# Minibinder substitutions against a BhlA-like holin

The target is a BhlA-like holin from Listeria, and the sequence used may cover only one domain of it. The site is helical and elongated, with exposed hydrophobic side chains interspersed with charged and polar ones. All structures and binding outcomes described here come from computation, not measurement.

Target sequence: MIDFLNSIPPAVLVAIIGAMGTYIATRKKSKTDVESIYTKEIQNIIDEYNRQLGDLKEEIAKLKKENAELTSIVQGLKNQEKGGE

Starting binder, a 93-residue minibinder: SDDDGESDDDKIEKLLKLIKENGLPEEFIEVLKIAREAMLEYLEVADPKSYDPVIKIMSELDEAIDDGDLKEAIKKLRELKAVVAESIERKKN

The two are predicted to dock like this:
């Protein structure tokens, strides 16, 4: 539990805590109104997480390509040592 | 069927599952950045004894990232840094 919490962006964690606090504070008003608000806040968090995940996956793809280029340079150096294959 | 399982606890569980299934993207990004720096450092000395180990470790690191296996990715990153450090030490002589 602690390990996965460390991997979650701070903004997402704050939003989750805020949603829980809002749920508790509004329980006394109306069950239907409280559930509607809480459900929408959770869906918003999921939607924002999915958007951020897409951005992070794109950055991973870019870094993987950069590292593959560096590895290719090493492969080229190896080929030059063995006669330019 | 579907509708009765949608309590607040169920929605939080779905969010946690989504995070778990998609891995730890920020941690993989950091691993990749450190690997990039290690490769740049290695290329300054480009010790031929380390060509094959470096190529193999980088392939294994890429596979670990594709598999979503952070423990394996960190293990390979540590192996890379050890090979690079050894390569730099050999160049000093």
């Amino acid at each position: 539990m602690i390990d996965f919490l460390n991997s979650i962006p701070p903004a997402v964690l704050v939003a989750i805590i805020g949603a829980m606090g809002t749920y508790i504070a509004t329980r006394k008003k109306s069950k239907t109104d409280v559930e509607s608000i809480y459900t929408k806040e959770i869906q918003n968090i999921i939607d924002e997480y999915n958007r951020q995940l897409g951005d992070l996956k794109e950055e991973i793809a870019k870094l993987k390509k950069e590292n593959a280029e560096l590895t290719s340079i090493v492969q080229g150096l190896k080929n030059q040592e063995k006669g330019g294959e | 069927s579907d509708d009765d399982g949608e309590s607040d606890d169920d929605k939080i569980e779905k969010l946690l599952k989504l995070i778990k299934e998609n891995g730890l993207p920020e941690e993989f990004i950091e691993v990749l950045k450190i690997a990039r720096e290690a490769m740049l450092e290695y290329l300054e000395v480009a010790d031929p004894k380390s060509y094959d180990p470096v190529i193999k470790i980088m392939s294994e690191l890429d596979e670990a990232i594709d598999d979503g296996d952070l423990k394996e990715a960190i293990k390979k990153l540590r192996e890379l840094k050890a090979v690079v450090a050894e390569s730099i030490e050999r160049k000093k002589n």

The binder's first helix runs along the target from about Y38 to V74, and its second helix covers target K64 to E81. Each mutant is built on the running best, initially the starting binder, and compared with it. Substituted residues always belong to the binder, and their contact partners to the target.

## P25R, Y51E and D62E

In the first helix, P25 rests against target L53 and L56. In the second, Y51 lies on V74, L77 and K78, and D62 forms a salt bridge with K64. For this mutant, predicted binding to the target is much lower. No reliable bound structure emerges. Placing charges against two largely hydrophobic patches is a plausible cause.

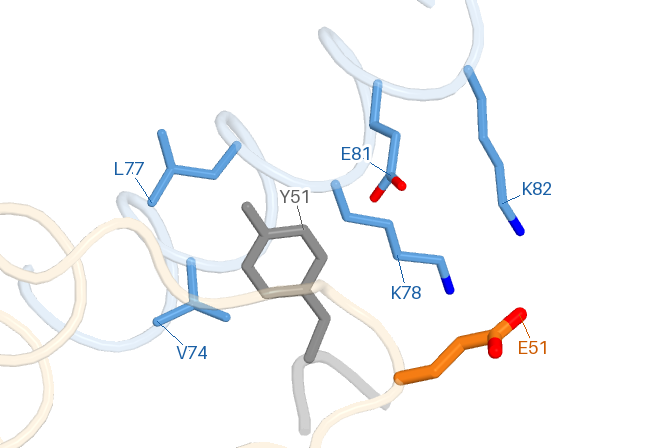
Y51E overlaid on the earlier pose near target V74, L77 and K78, with the old side chain gray, the new one orange and target residues blue. Throughout, dashed lines are the polar contacts of just the one model drawn; the discussion ignores those that don't recur across predictions.

## L32F, R36K and S50A

L32 contacts target I60, L63 and K64, and R36 pairs with E66; both hydrogen-bond to N67 through their backbones. S50 has no consistent partner. The mutant probably binds far less strongly. Its position on the target is unresolved, and the contacts offer no clear explanation, since the substitutions preserve hydrophobicity at 32 and charge at 36.

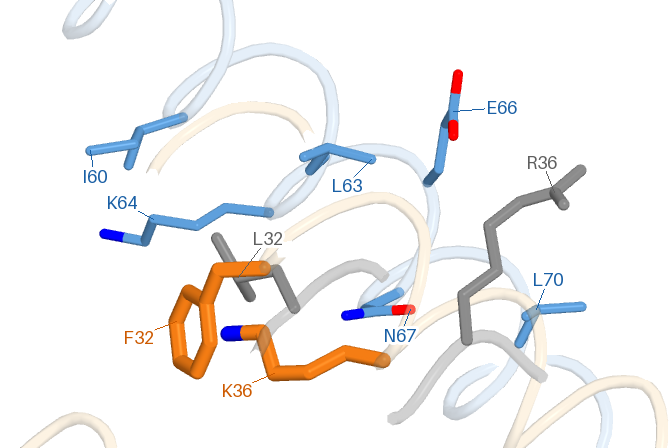
L32F and R36K overlaid on the earlier pose near target I60, L63, E66 and N67.

## E26D, I29Q and I55D

E26 touches target L56, I29 sits among L56, E59, I60 and L63, and I55 meets T71, V74 and Q75. The mutant's affinity probably sinks far below the running best. No dependable pose is found. Replacing both isoleucines with polar residues likely strips hydrophobic contact from each helix.

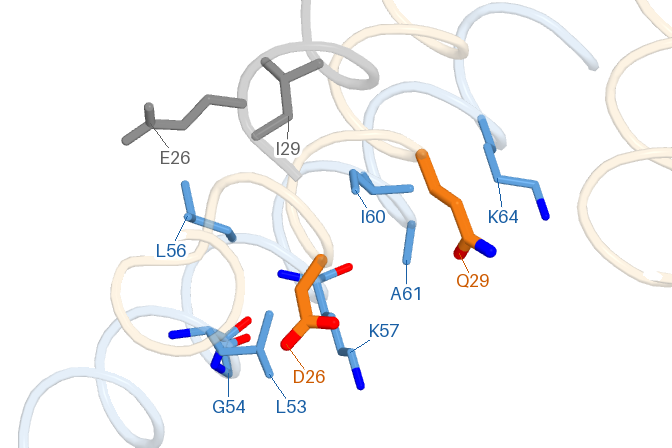
I29Q and E26D overlaid on the earlier pose near target L56 and I60.

## D8M, Y51D and I65Q

D8 lies against target Y38, Y51 covers V74, L77 and K78, and I65 only grazes I60 and K64. This combination is likely a major setback, and its placement is uncertain. As with glutamate, an acid at 51 may be a poor replacement for a ring on a hydrophobic surface.

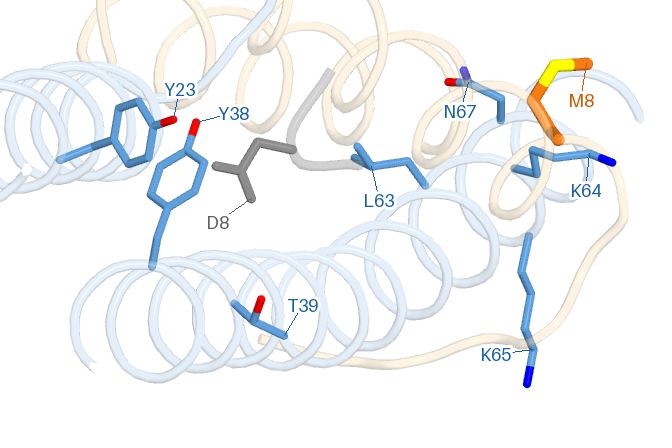
D8M overlaid on the earlier pose near target Y38 and T39.

## L18Q, L32V and L43M

These first-helix leucines contact separate patches: L18 meets target Y49, L32 meets I60, L63 and K64, and L43 meets L70, I73 and V74. In short, binding is likely much worse. The complex is poorly defined, perhaps because a polar residue at 18 and a shorter one at 32 weaken the packing together.

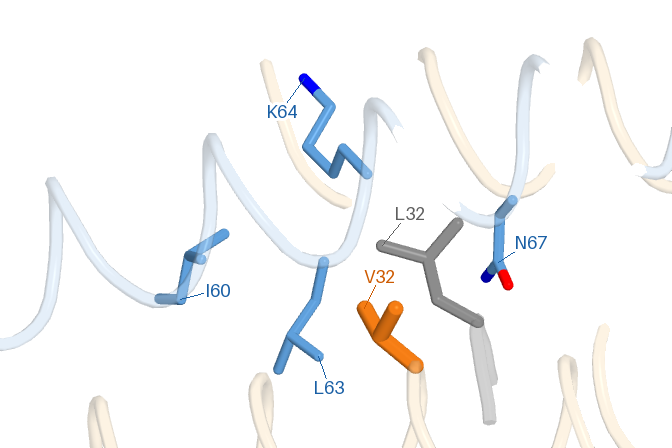
L32V with target I60, L63, K64 and N67.

## K11N, I19Y and I55W

K11 lies along target T39 and I42, I19 touches Y49, and I55 contacts T71, V74 and Q75. For this mutant, computed binding is sharply lower, with no trustworthy pose. The bulky new rings may crowd the interface, while asparagine lacks lysine's long aliphatic stem.

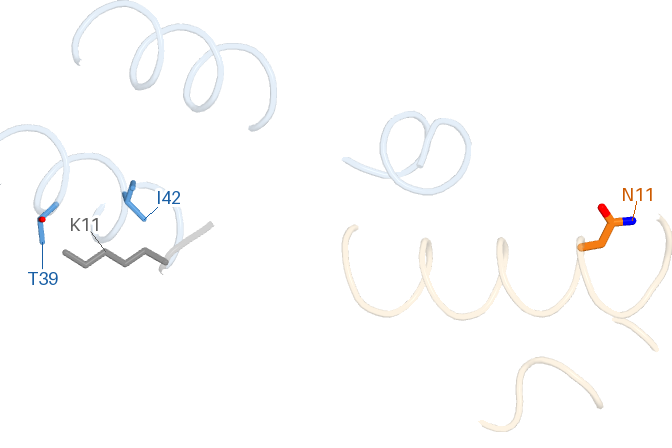
K11N overlaid on the earlier pose near target T39 and I42.

## I29T, L32I and D62N

I29 and L32 share target I60 and L63, and D62 pairs with K64. The mutant probably binds much less strongly. It settles into no convincing arrangement. Threonine reduces the hydrophobic surface at 29 and asparagine removes the charge at 62, but their effects cannot be separated from that of L32I.

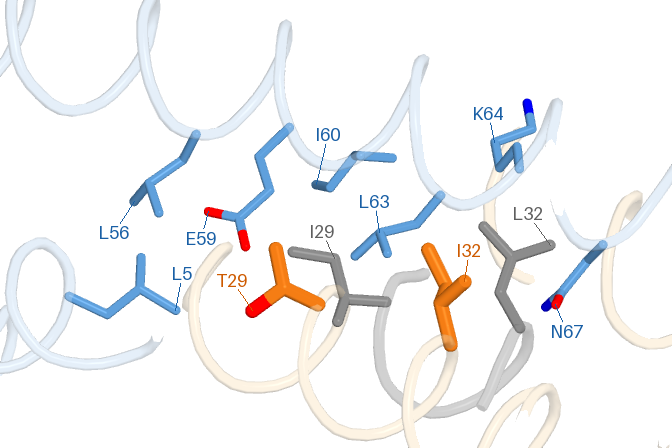
L32I and I29T with target L56, I60, L63 and K64.

## L16D, E26Q and L32E

L16 has no regular target contact, E26 touches L56, and L32 leans on I60, L63 and K64. Affinity probably falls well below the running best, and the binding mode is unresolved. Glutamate would bring a charge against the target's hydrophobic stripe, and aspartate at 16 may destabilize the binder's helix.

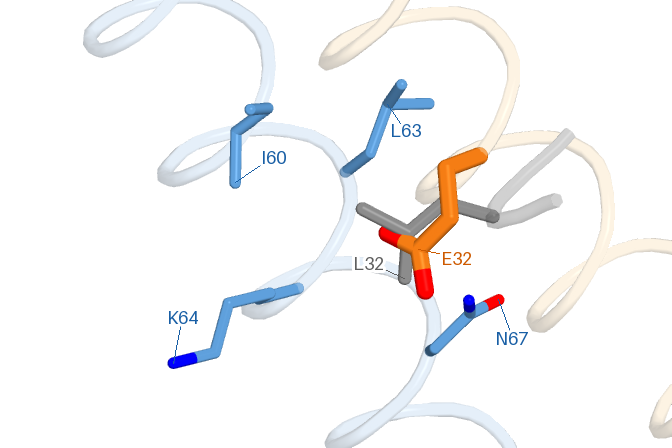
L32E overlaid on the earlier pose near target I60, L63, K64 and N67.

## L18F, I19K and L43V

L18 and I19 both contact target Y49, while L43 spans L70, I73 and V74. This set is likely a wash, so the starting binder stays. F18 moves to L53, and K19 keeps its packing on Y49 while adding a hydrogen bond. V43 no longer reaches V74, and binder K11 loses I42. The gains and losses may cancel.

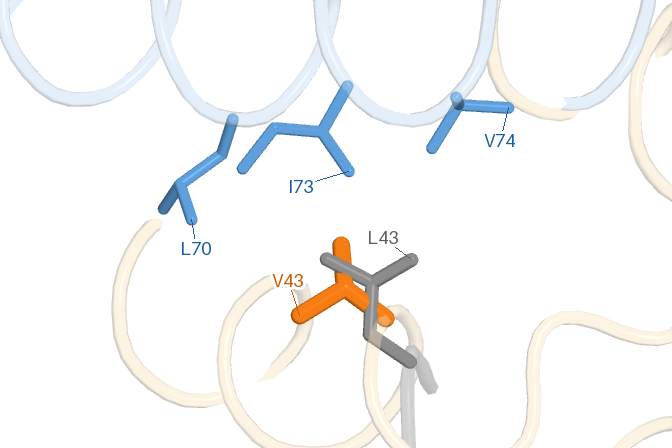
L43V with target L70, I73 and V74, the old binder overlaid on the new pose.

## R36H, L40F and Y42M

R36 forms a salt bridge with target E66, L40 contacts L70, and Y42 contacts V74. The likely result is much worse binding, and no credible pose is obtained. Histidine is short and mostly uncharged, so it may not sustain the salt bridge, while the other substitutions reshape the adjoining packing.

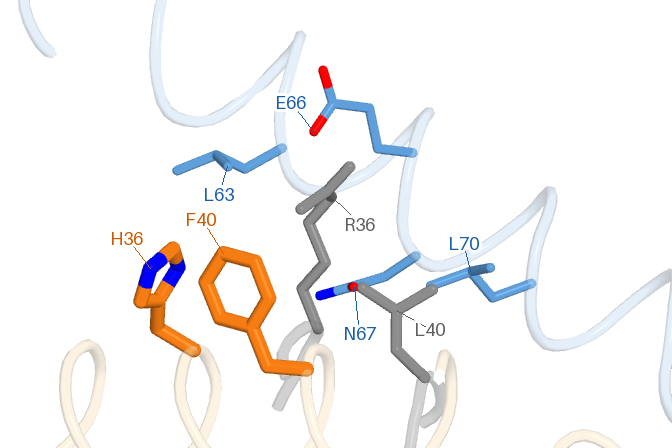
R36H and L40F overlaid on the earlier pose near target E66, N67 and L70.

## L18Q, I29L and M58L

L18 touches target Y49, I29 fits among L56, E59, I60 and L63, and M58 lies on N67 and T71. For this mutant, modelled binding is far lower. The pose is again uncertain. Both mutants carrying L18Q fare badly, which hints that 18 needs hydrophobic character, although neither isolates it.

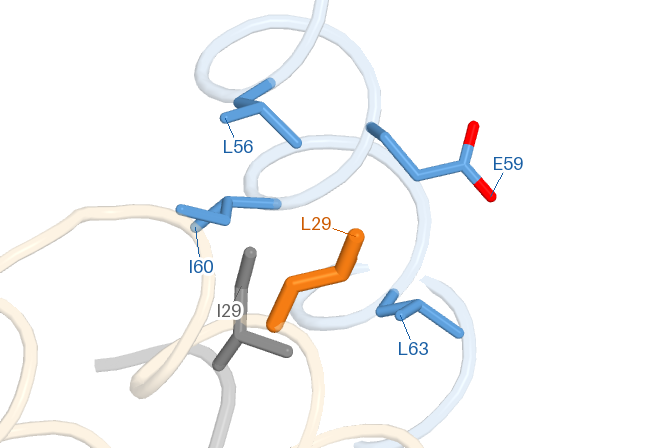
I29L with target L56, E59, I60 and L63.

## L18I, R36K and M39R

L18 contacts target Y49, R36 pairs with E66, and M39 rests on L70. The mutant probably binds far less strongly and has no well-defined placement. M39R is the most drastic chemical change, and its charge may sit poorly against L70.

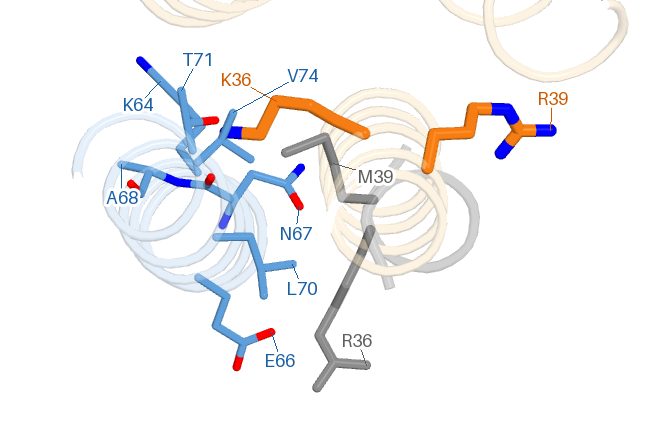
M39R and R36K overlaid on the earlier pose near target E66, N67 and L70.

## I19M, R36K and I55L

I19 touches target Y49, R36 engages E66 and N67, and I55 contacts T71, V74 and Q75. The mutant's affinity probably rises above the running best, and all three substitutions are carried forward.

M19 keeps Y49 and also reaches I8 and I16 near the target's N-terminus, suggesting that a long, flexible side chain gathers extra hydrophobic contact. K36 preserves arginine's interactions, so R36K alone is unlikely to explain the earlier losses. L55 retains V74 and Q75 but leaves T71. No single substitution can be credited.

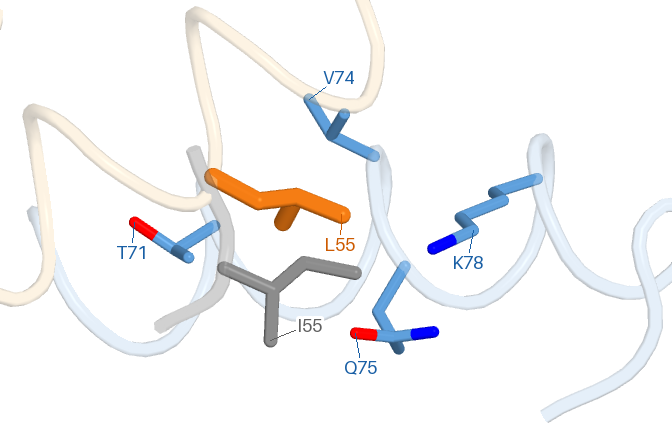
I55L with target T71, V74, Q75 and K78.

## E6L, I29V and L32Y

E6 lies in a loop without a lasting target contact. I29 contacts target L56, E59, I60 and L63, and L32 contacts I60, L63 and K64. The combination is likely a large setback.

L6 finds no steady partner, V29 loses L56, and Y32 keeps leucine's contacts without adding any. Elsewhere, binder K11, I12 and L18 lose I42, M20 and Y49 respectively, while D8 gains T39 and M19 gains V14. Looser packing along the first helix may contribute, but the contacts do not fully explain so large a drop.

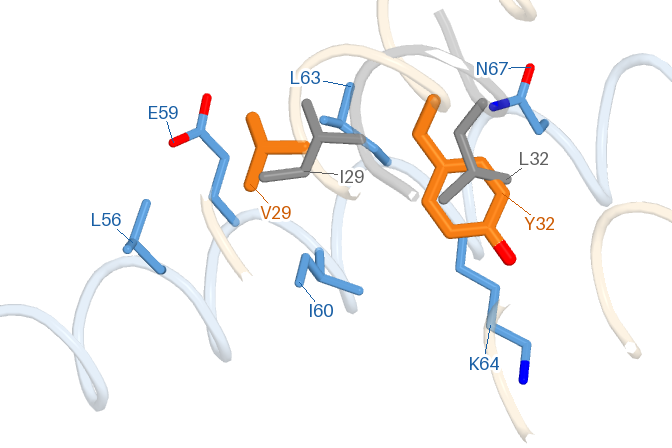
L32Y and I29V with target L56, I60, L63 and N67.

## P25A, L32Y and Y51F

P25 touches target L56, L32 contacts I60, L63 and K64, and Y51 covers V74, L77, K78 and E81. In short, binding is likely better, and this mutant becomes the running best.

The binder shifts on the target. Y32 now packs against L63 and E66 and hydrogen-bonds to both E66 and the backbone of L63. A25 keeps L56, and F51 keeps L77 and K78. Binder K14 and L18 gain I46, and L18 also gains N50, while I12 loses M20, K33 loses L63 and K36 loses its bond to N67.

Removing a proline from the helix may permit a register that suits tyrosine. That would fit the different behavior of L32Y in the preceding mutant, but it remains an inference.

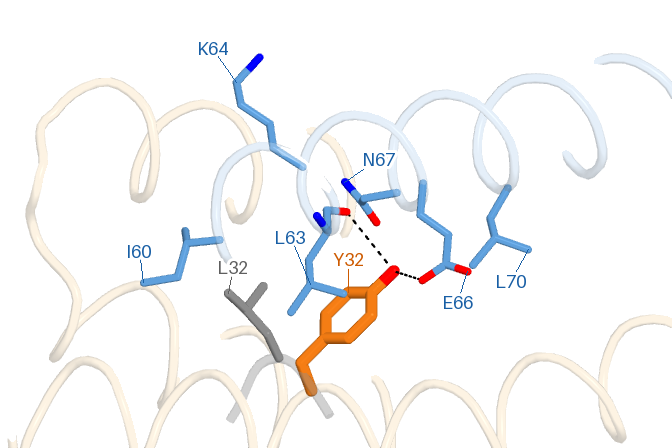
L32Y with target L63, E66 and N67.

## D8P, M39L and D62T

D8 contacts target Y38, M39 now only brushes V74, and D62 pairs with K64. For this mutant, predicted binding is steady, and the substitutions are not kept. P8 and L39 make only marginal contact, and T62 trades the salt bridge for a hydrogen bond to N67. Binder F28 gains L63, and L43 moves from I73 to V74. The salt bridge appears replaceable in this setting.

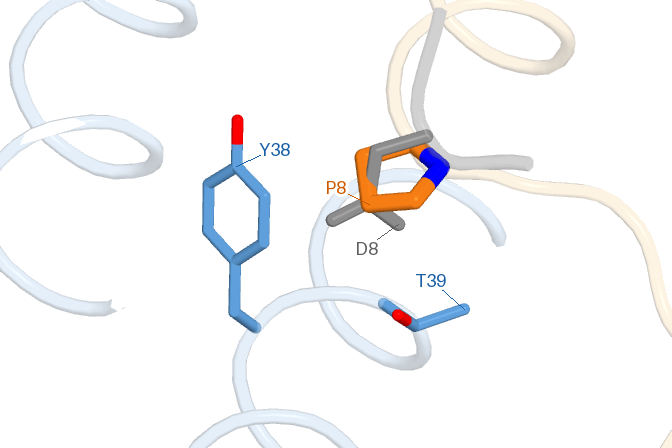
D8P with target Y38 and T39.

## D8P, I29V and K56E

D8 touches target Y38, I29 contacts L56, E59, I60 and L63, and binder K56 has no stable partner. The mutant probably binds about as strongly, leaving the running best in place. P8 meets E35 and Y38, and E56 remains unengaged. V29 loses L56 and I60, and binder N22 also loses L56. New contacts from binder F28 to L63 and L55 to T71 may compensate.

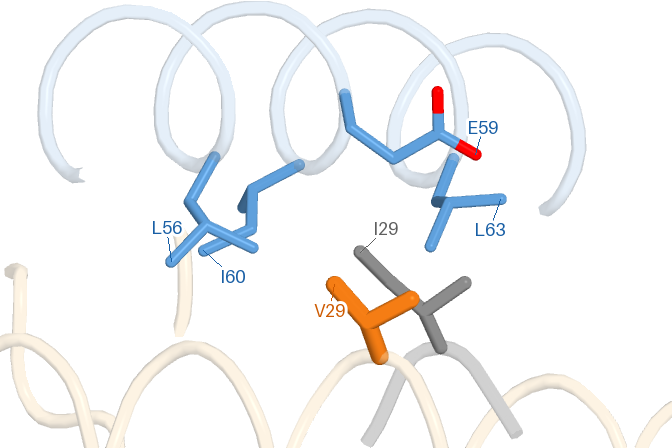
I29V with target L56, E59, I60 and L63.

## I12Q, K14V and E21Q

In the first helix, I12 touches target I17, K14 touches I46, and E21 touches L53. Affinity probably stays level with the running best, which is retained. Q12 only skims V14, I17, G18 and Y38, while V14 and Q21 of the binder keep their predecessors' partners. Charge seems unimportant at 14 and 21.

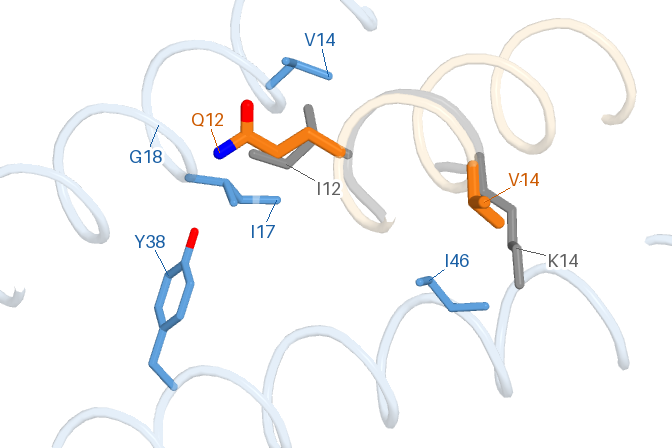
I12Q and K14V with target V14, I17, Y38 and I46.

## The best design

The best design carries I19M, P25A, L32Y, R36K, Y51F and I55L. It is predicted to bind far better than the starting binder, with a confidently modelled interface.

Final sequence: SDDDGESDDDKIEKLLKLMKENGLAEEFIEVYKIAKEAMLEYLEVADPKSFDPVLKIMSELDEAIDDGDLKEAIKKLRELKAVVAESIERKKN

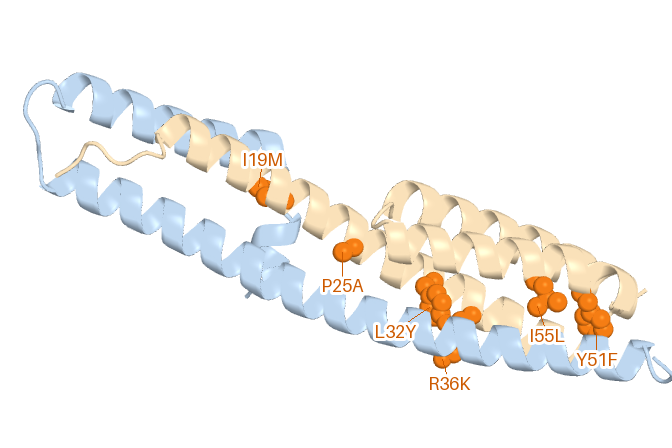
The final complex, with the target pale blue, the binder pale orange and side chains that differ from the start as orange spheres.

## What the target wants from a binder

The predictions favor hydrophobic coverage along the target's long helix. Binder L15, L18 and M19 surround target Y49, with methionine also reaching P10 and L13. A25, F28 and I29 cover the stripe formed by target L56, I60 and L63, and L43 meets I73. On the second helix, F51, V54, L55 and M58 cover target L70 to K78, with a ring favored at 51 and a medium aliphatic side chain at 55.

Polar contacts flank this packing. Target E66 takes a positive charge from binder position 36 and a hydrogen bond from Y32, a residue favored only alongside A25 and F51. Binder D52 pairs with target K78, and D62 and D66 with K64. Binder positions 8, 12, 14 and 21 appear more tolerant.

The predictions disfavor acids at binder positions 32, 51 and 55, polar residues at 18 and 29, arginine at 25 or 39, and tryptophan at 55. Because every mutant combines substitutions, these preferences are inferred from groups and may depend on the rest of the binder.